Minibinder design against a TrmB N-terminal domain protein

This site on the transcription regulator TrmB N-terminal domain-containing protein poses a mixed chemical problem. A binder has to cover aromatic and aliphatic side chains while accommodating nearby charges and the polar backbone of a loop. All structures and effects described here are model-based predictions, untested by experiment.

Target sequence: MANKIINQESISKEFYSHVQYNLLKILEETGPSTRKELVEQLNTPRTTIYDNLVSLQKKKLIEKFSRNEGKRGRPHVLWKLKFD

Starting 93-residue minibinder: QSASERFLRFLEERGTPISQLFMAMVRAKSEEELLEKAREILREKLRELKKKEPNIEASEEDIDEMLEEIRERWRELEAGRVSVFGELRFRAQ

Modelled complex:
């Protein structure tokens, strides 16, 4: 029974990193956001933000979509929380 | 293995309750709100599990243990949220 703490660590390891927590908090509070907006709000390197967005996407907590900004036809990629 | 450990293994295999618990942490405005929502999620999952395995010996004590872990993790995440700004001091790259 000396290893009961080890089993409790397994559920703790399922909970996500601080960066991922903050990304989800921002998306909850402000709605869909571009990677640039998330980088600016967290003041965190772009590659770190992208890697964590991809990780959250793989966990099915967020998704990306494209939005056209009028007639120019160059879409912006936005990230948003994936609701039930 | 305790009933608590079987319950946790079941949660890990499904994945869904862990995501629901994490989103409860993201959305909670207070520790009280978090624990209330997390307890509801865990109780609902326990009811589903008992329908499929009526002989499972999981109880409110198992849920209390999980809530303690959830509370501690949430406090850590909330403290790190303030630290995120400190860690993000101006790095000129």
């Amino acid at each position: 029974m000396a290893n009961k703490i080890i089993n409790q660590e397994s559920i703790s390891k399922e909970f996500y990193s601080h960066v991922q927590y903050n990304l989800l908090k921002i998306l909850e509070e402000t709605g869909p956001s571009t990677r640039k907006e998330l980088v600016e709000q967290l003041n965190t390197p772009r590659t770190t933000i992208y890697d964590n967005l991809v990780s959250l996407q793989k966990k099915k907590l967020i998704e990306k979509f494209s939005r056209n900004e009028g007639k120019r036809g160059r879409p912006h990629v936005l990230w948003k929380l994936k609701f039930d | 293995q305790s009933a608590s450990e079987r319950f946790l293994r079941f949660l890990e295999e499904r994945g869904t309750p862990i995501s629901q618990l994490f989103m409860a942490m993201v959305r909670a405005k207070s520790e009280e709100e978090l624990l209330e929502k997390a307890r509801e999620i865990l109780r609902e999952k326990l009811r589903e599990l008992k329908k499929k395995e009526p002989n499972i010996e999981a109880s409110e004590e198992d849920i209390d243990e999980m809530l303690e872990e959830i509370r501690e993790r949430w406090r850590e995440l909330e403290a790190g949220r303030v630290s995120v700004f400190g860690e993000l001091r101006f790095r000129a790259q």

At the outset, binder helix 2 lies against target F15, Y16, Y21 and L24, with helices 1 and 4 adding contacts. Each design is made from, and compared with, the best so far, called the template.

Design 1. Predicted binding after R27E deteriorates sharply. In the template, R27 on helix 2 forms a salt bridge with target E28, whereas the variant has no reliable bound position. The likely cause is that an attractive pair becomes two neighbouring negative charges.

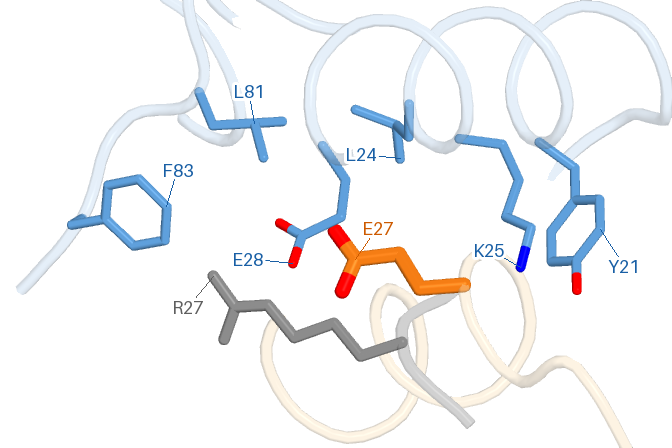
R27E overlaid on the template's pose near target K25 and E28, with the old side chain gray, the new one orange and target residues blue. Throughout, dashed lines are the polar contacts of just the one model drawn; only those that persist from model to model count as bonds in the text.

Design 2. In silico, E69H should leave affinity about the same. E69 on helix 4 rests against target Q8, while histidine finds no lasting partner. That contact appears to contribute little, and the template is kept.

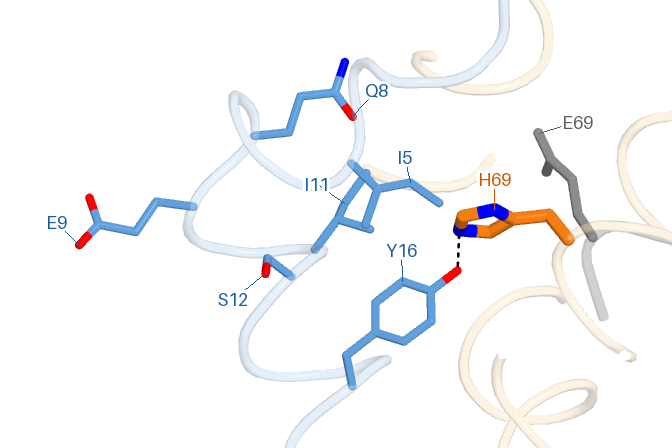
E69H with target Q8, E9 and I11.

Design 3. The L8Y+M23I+E78K variant underperforms the template in modelled binding. Originally, L8 meets target I11, M23 meets target L61 and L81, and E78 hydrogen bonds to target Y21. The variant cannot be placed with confidence. Lysine cannot accept a hydrogen bond as glutamate can, but the altered shapes at 8 and 23 could equally be responsible.

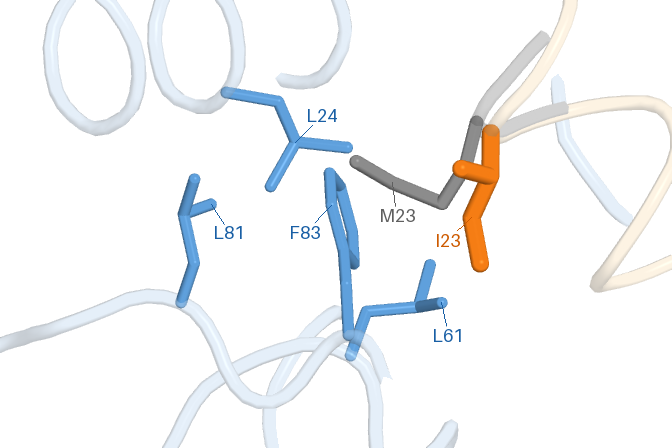
M23I with target L24, L61 and L81.

Design 4. Computed binding after W74I falls steeply. W74 on helix 4 only grazes target Y21, so direct contact does not explain why the variant lacks a dependable pose. The large indole ring may support the binder's own helix packing.

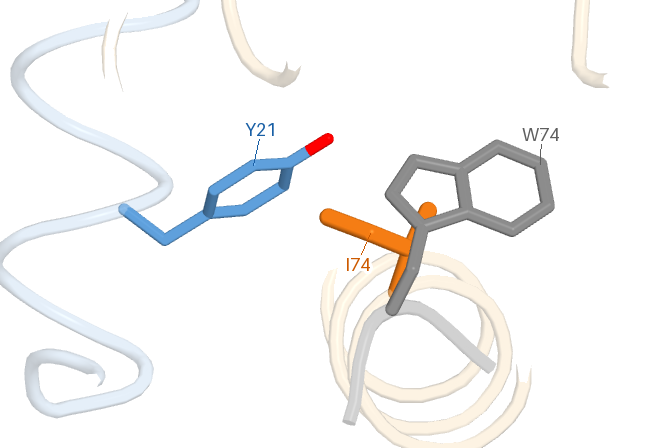
W74I with target Y21.

Design 5. E5L+S19I+R81K is expected to lower affinity. Binder position 5 moves from target N7 to I6, and I19 settles against target L61. K81 keeps arginine's contact with target Y21 but loses that with K25. The pose shifts, and even a new hydrogen bond from binder R73 to target S12 does not compensate. No single mutation can be blamed.

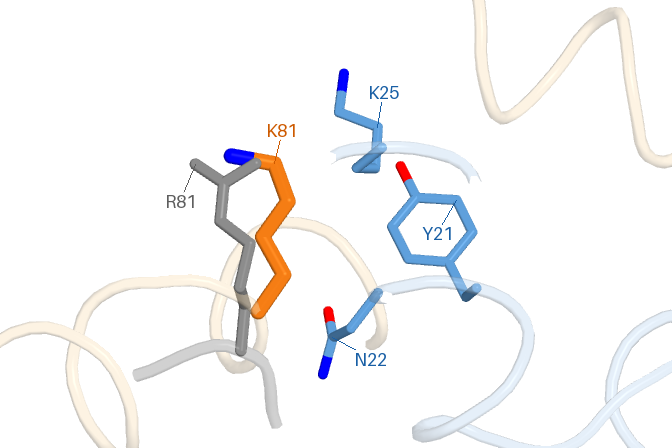
R81K with target Y21, N22 and K25.

Design 6. With S19I alone, predicted binding parallels the template. Serine lightly brushes target Y16 and L61, and isoleucine, in a shifted pose, brushes K59 and L61. The mutation is not kept, but it suggests that the loss in design 5 involves E5L or R81K.

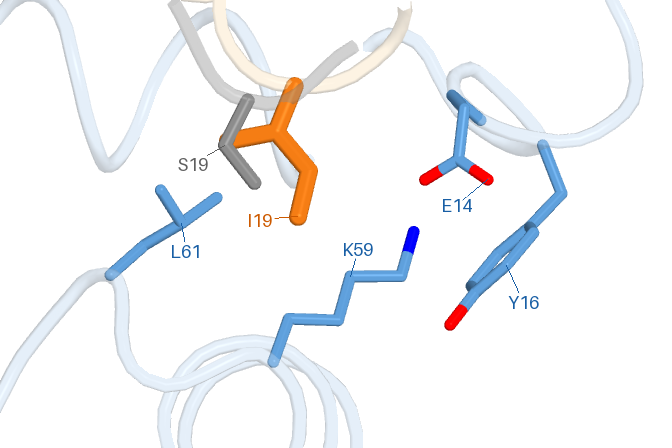
S19I with target Y16, K59 and L61.

Design 7. Modelled binding after A28V+E69N+R81N deteriorates. Binder loop position 28 loses its faint contact with target K25, position 69 nearly lets go of target Q8, and position 81 exchanges target Y21 and K25 for N22 as the pose shifts. Both designs that replace R81 fare worse, hinting that its long side chain is useful, though neither isolates it.

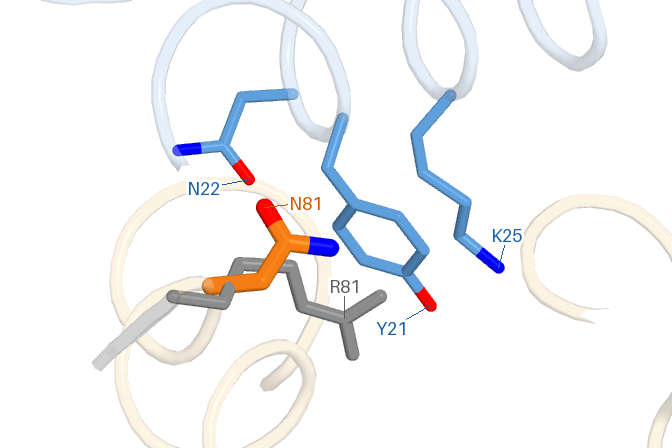
R81N with target Y21, N22 and K25.

Design 8. In silico, E12H+L77Y+F85A should raise affinity, and all three mutations enter the template. Y77 retains leucine's packing against target H18 and Y21 and adds a hydrogen bond to the target Y16 backbone, while binder R73 loses its own bond there. H12 lies against target E14, which glutamate only skimmed. Position 85 has no stable target contact before or after. Binder E69 also gains a hydrogen bond to target S10. Tyrosine's pairing of a ring with a hydroxyl is a plausible benefit, but this design cannot apportion the credit.

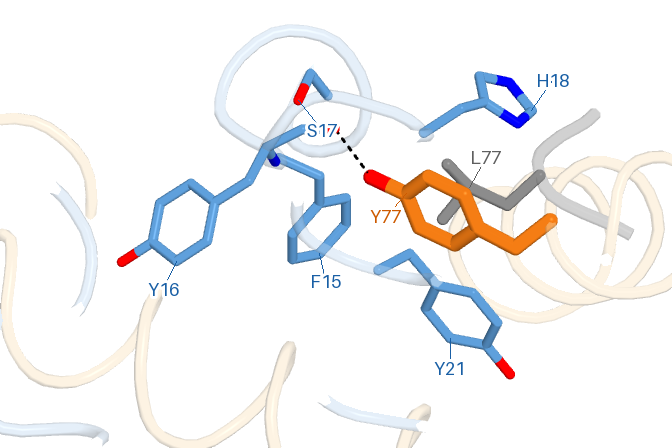
L77Y with target Y16, H18 and Y21.

Design 9. The F22V variant's computed binding matches the new template. Phenylalanine spans target F15, Y16, Y21 and L24, while valine reaches only Y16. Other contacts rearrange, and new ones, including binder M23 against target L24, may offset the missing ring. F22 stays.

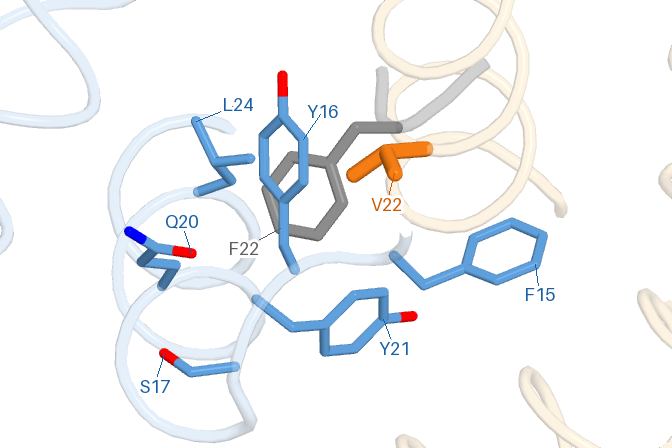
F22V with target F15, Y16, Y21 and L24.

Design 10. Predicted binding after L11M+F22V+V26E deteriorates greatly, leaving no credible pose. In the template, L11 hardly reaches target I11, but V26 sits against target Y21, L24 and K25. Since F22V alone is tolerated, a carboxylate in this largely nonpolar patch is the leading suspect, although L11M or the combination may contribute.

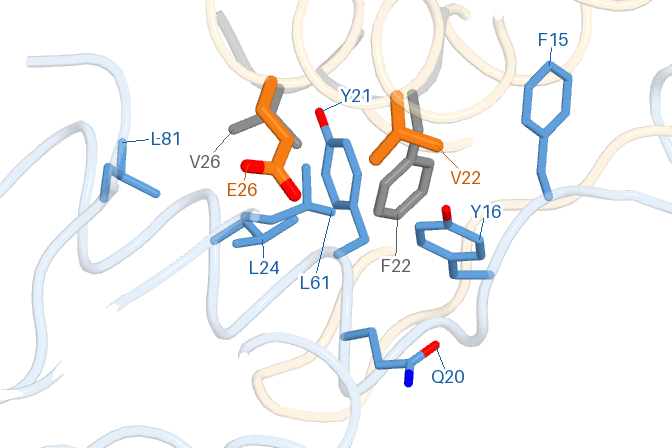
F22V+V26E overlaid on the template's pose near target Y16, Y21 and L24.

Design 11. R73E is expected to raise affinity and is carried forward. Arginine simply leans on target S12. Glutamate contacts target S10, I11 and K13 and hydrogen bonds to the backbone of I11 and S12, as well as to the S12 side chain. A carboxylate probably suits this loop because it can accept bonds from both amides and a hydroxyl. The pose shifts, and binder H12 leaves target E14 for F15 and hydrogen bonds to the backbone of S10 and I11.

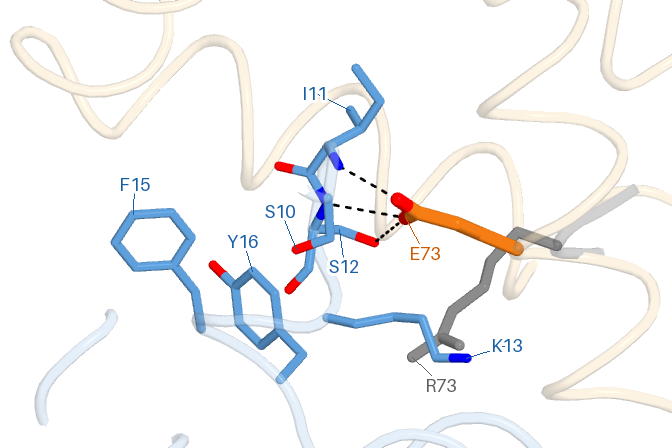
R73E with target S10, I11, S12 and K13.

Design 12. The E65I variant parallels the updated template in modelled binding. This helix 4 position trades target I6 for I5, while the bond from binder H12 to target I11 and the contact of E73 with target S10 disappear. A nonpolar side chain brings no evident net benefit here, and E65 remains.

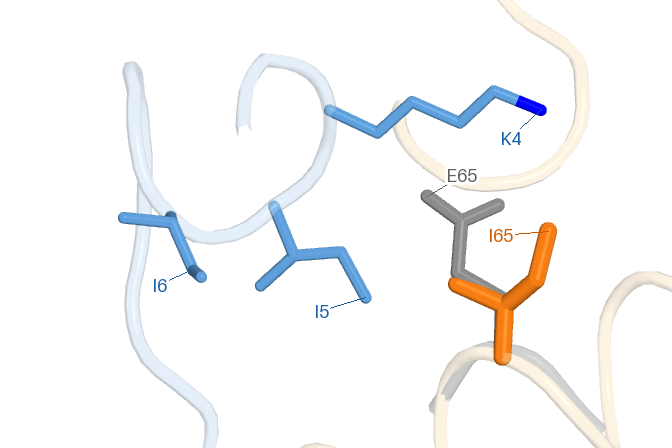
E65I with target K4, I5 and I6.

Design 13. Computed binding after M23F+R27H+A28E drops severely, and no trustworthy pose emerges. The template has M23 against target L61, R27 paired with target E28, and the A28 backbone bonded to target K25. Histidine, shorter and mostly neutral, is unlikely to preserve the salt bridge, which would fit design 1. Bulk at 23 or charge at 28 could also hurt.

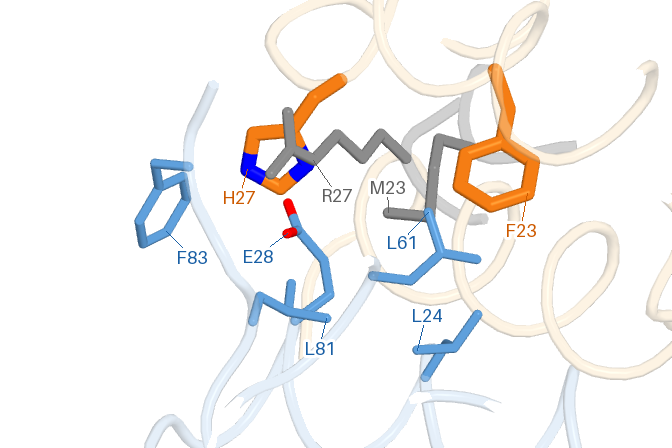
M23F+R27H overlaid on the template's pose near target L24, E28 and L61.

Design 14. In silico, Y77L should lower affinity substantially. Leucine still meets target H18 and Y21 but loses K13 and the bond to the Y16 backbone. Binder H12 also loses both bonds to the target loop, and a new salt bridge from binder R81 to target E29 does not make up the difference. This reversal isolates the tyrosine as important in the current template.

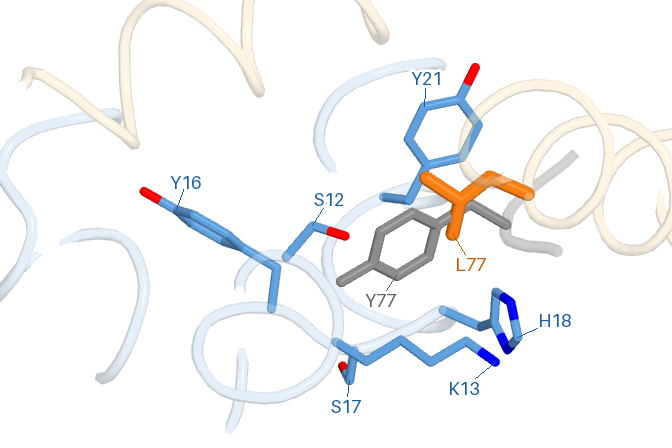
Y77L with target K13, Y16, H18 and Y21.

Design 15. The Y77S variant's predicted binding falls far short of the template. Of tyrosine's partners, serine keeps only target Y21. The pose shifts, and despite some new contacts elsewhere, binder H12 loses its loop bonds and target F15. A hydroxyl alone seems insufficient without a ring to fill the space and carry it to the target backbone.

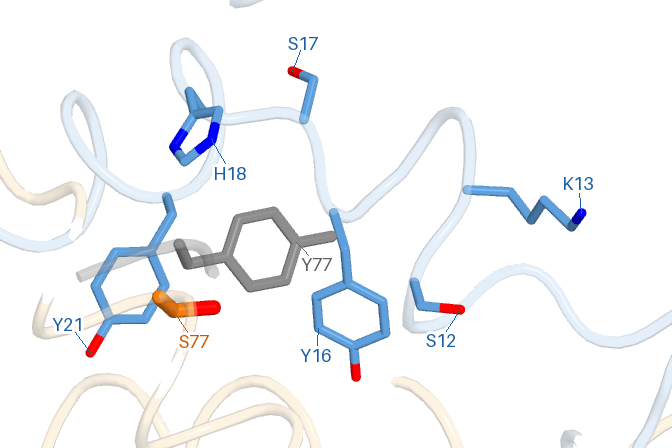
Y77S with target K13, Y16, H18 and Y21.

Design 16. Modelled binding after L21Q deteriorates sharply, with no well-defined pose. L21 on helix 2 has only marginal contact with target I11 in the template, too little to explain the loss. A polar amide may disturb hydrophobic packing that positions the helix.

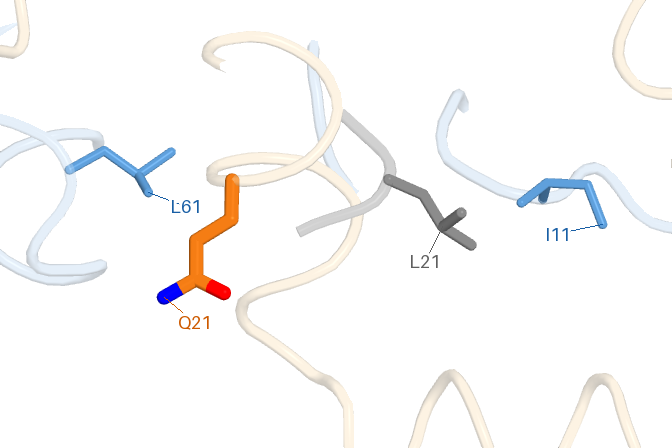
L21Q overlaid on the template's pose near target I11 and L61.

The best overall is design 11, which carries E12H+R73E+L77Y+F85A. It is predicted to bind far better than the starting design, and its interface is modelled with confidence.

Final sequence: QSASERFLRFLHERGTPISQLFMAMVRAKSEEELLEKAREILREKLRELKKKEPNIEASEEDIDEMLEEIREEWREYEAGRVSVAGELRFRAQ

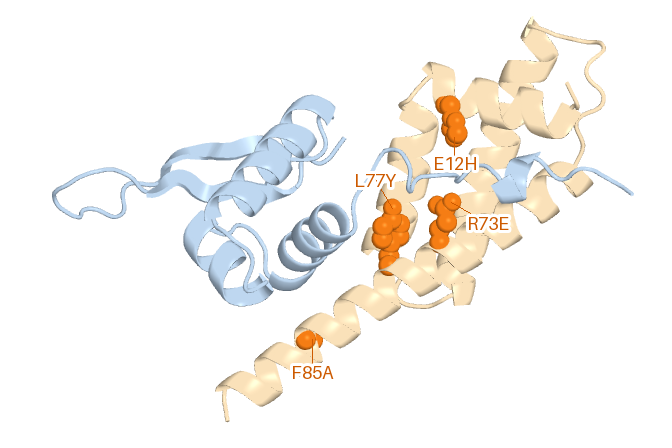
The final complex, with the target pale blue, the binder pale orange and the side chains of E12H+R73E+L77Y+F85A as orange spheres.

The predictions favor a binder that hydrogen bonds to the target's S10 to Y16 loop, covers its Y21 and L24 patch, and offers a positive charge to its E28. On the binder, the clearest preferences are glutamate at 73 for the loop backbone, tyrosine at 77 to combine packing with a bond to target Y16, and arginine at 27 for the salt bridge. Histidine at 12, a nonpolar residue at 26, glutamate at 78 and arginine at 81 also carry contacts, although the evidence for them comes from combined mutations.

Binder positions 19, 22, 65 and 69 each tolerate the single mutation tried, without predicted gain. The models argue against an acid at 27 and probably at 26, and against smaller side chains at 77. They also favor keeping binder L21 and W74, hydrophobic residues that hardly contact the target yet appear costly to replace.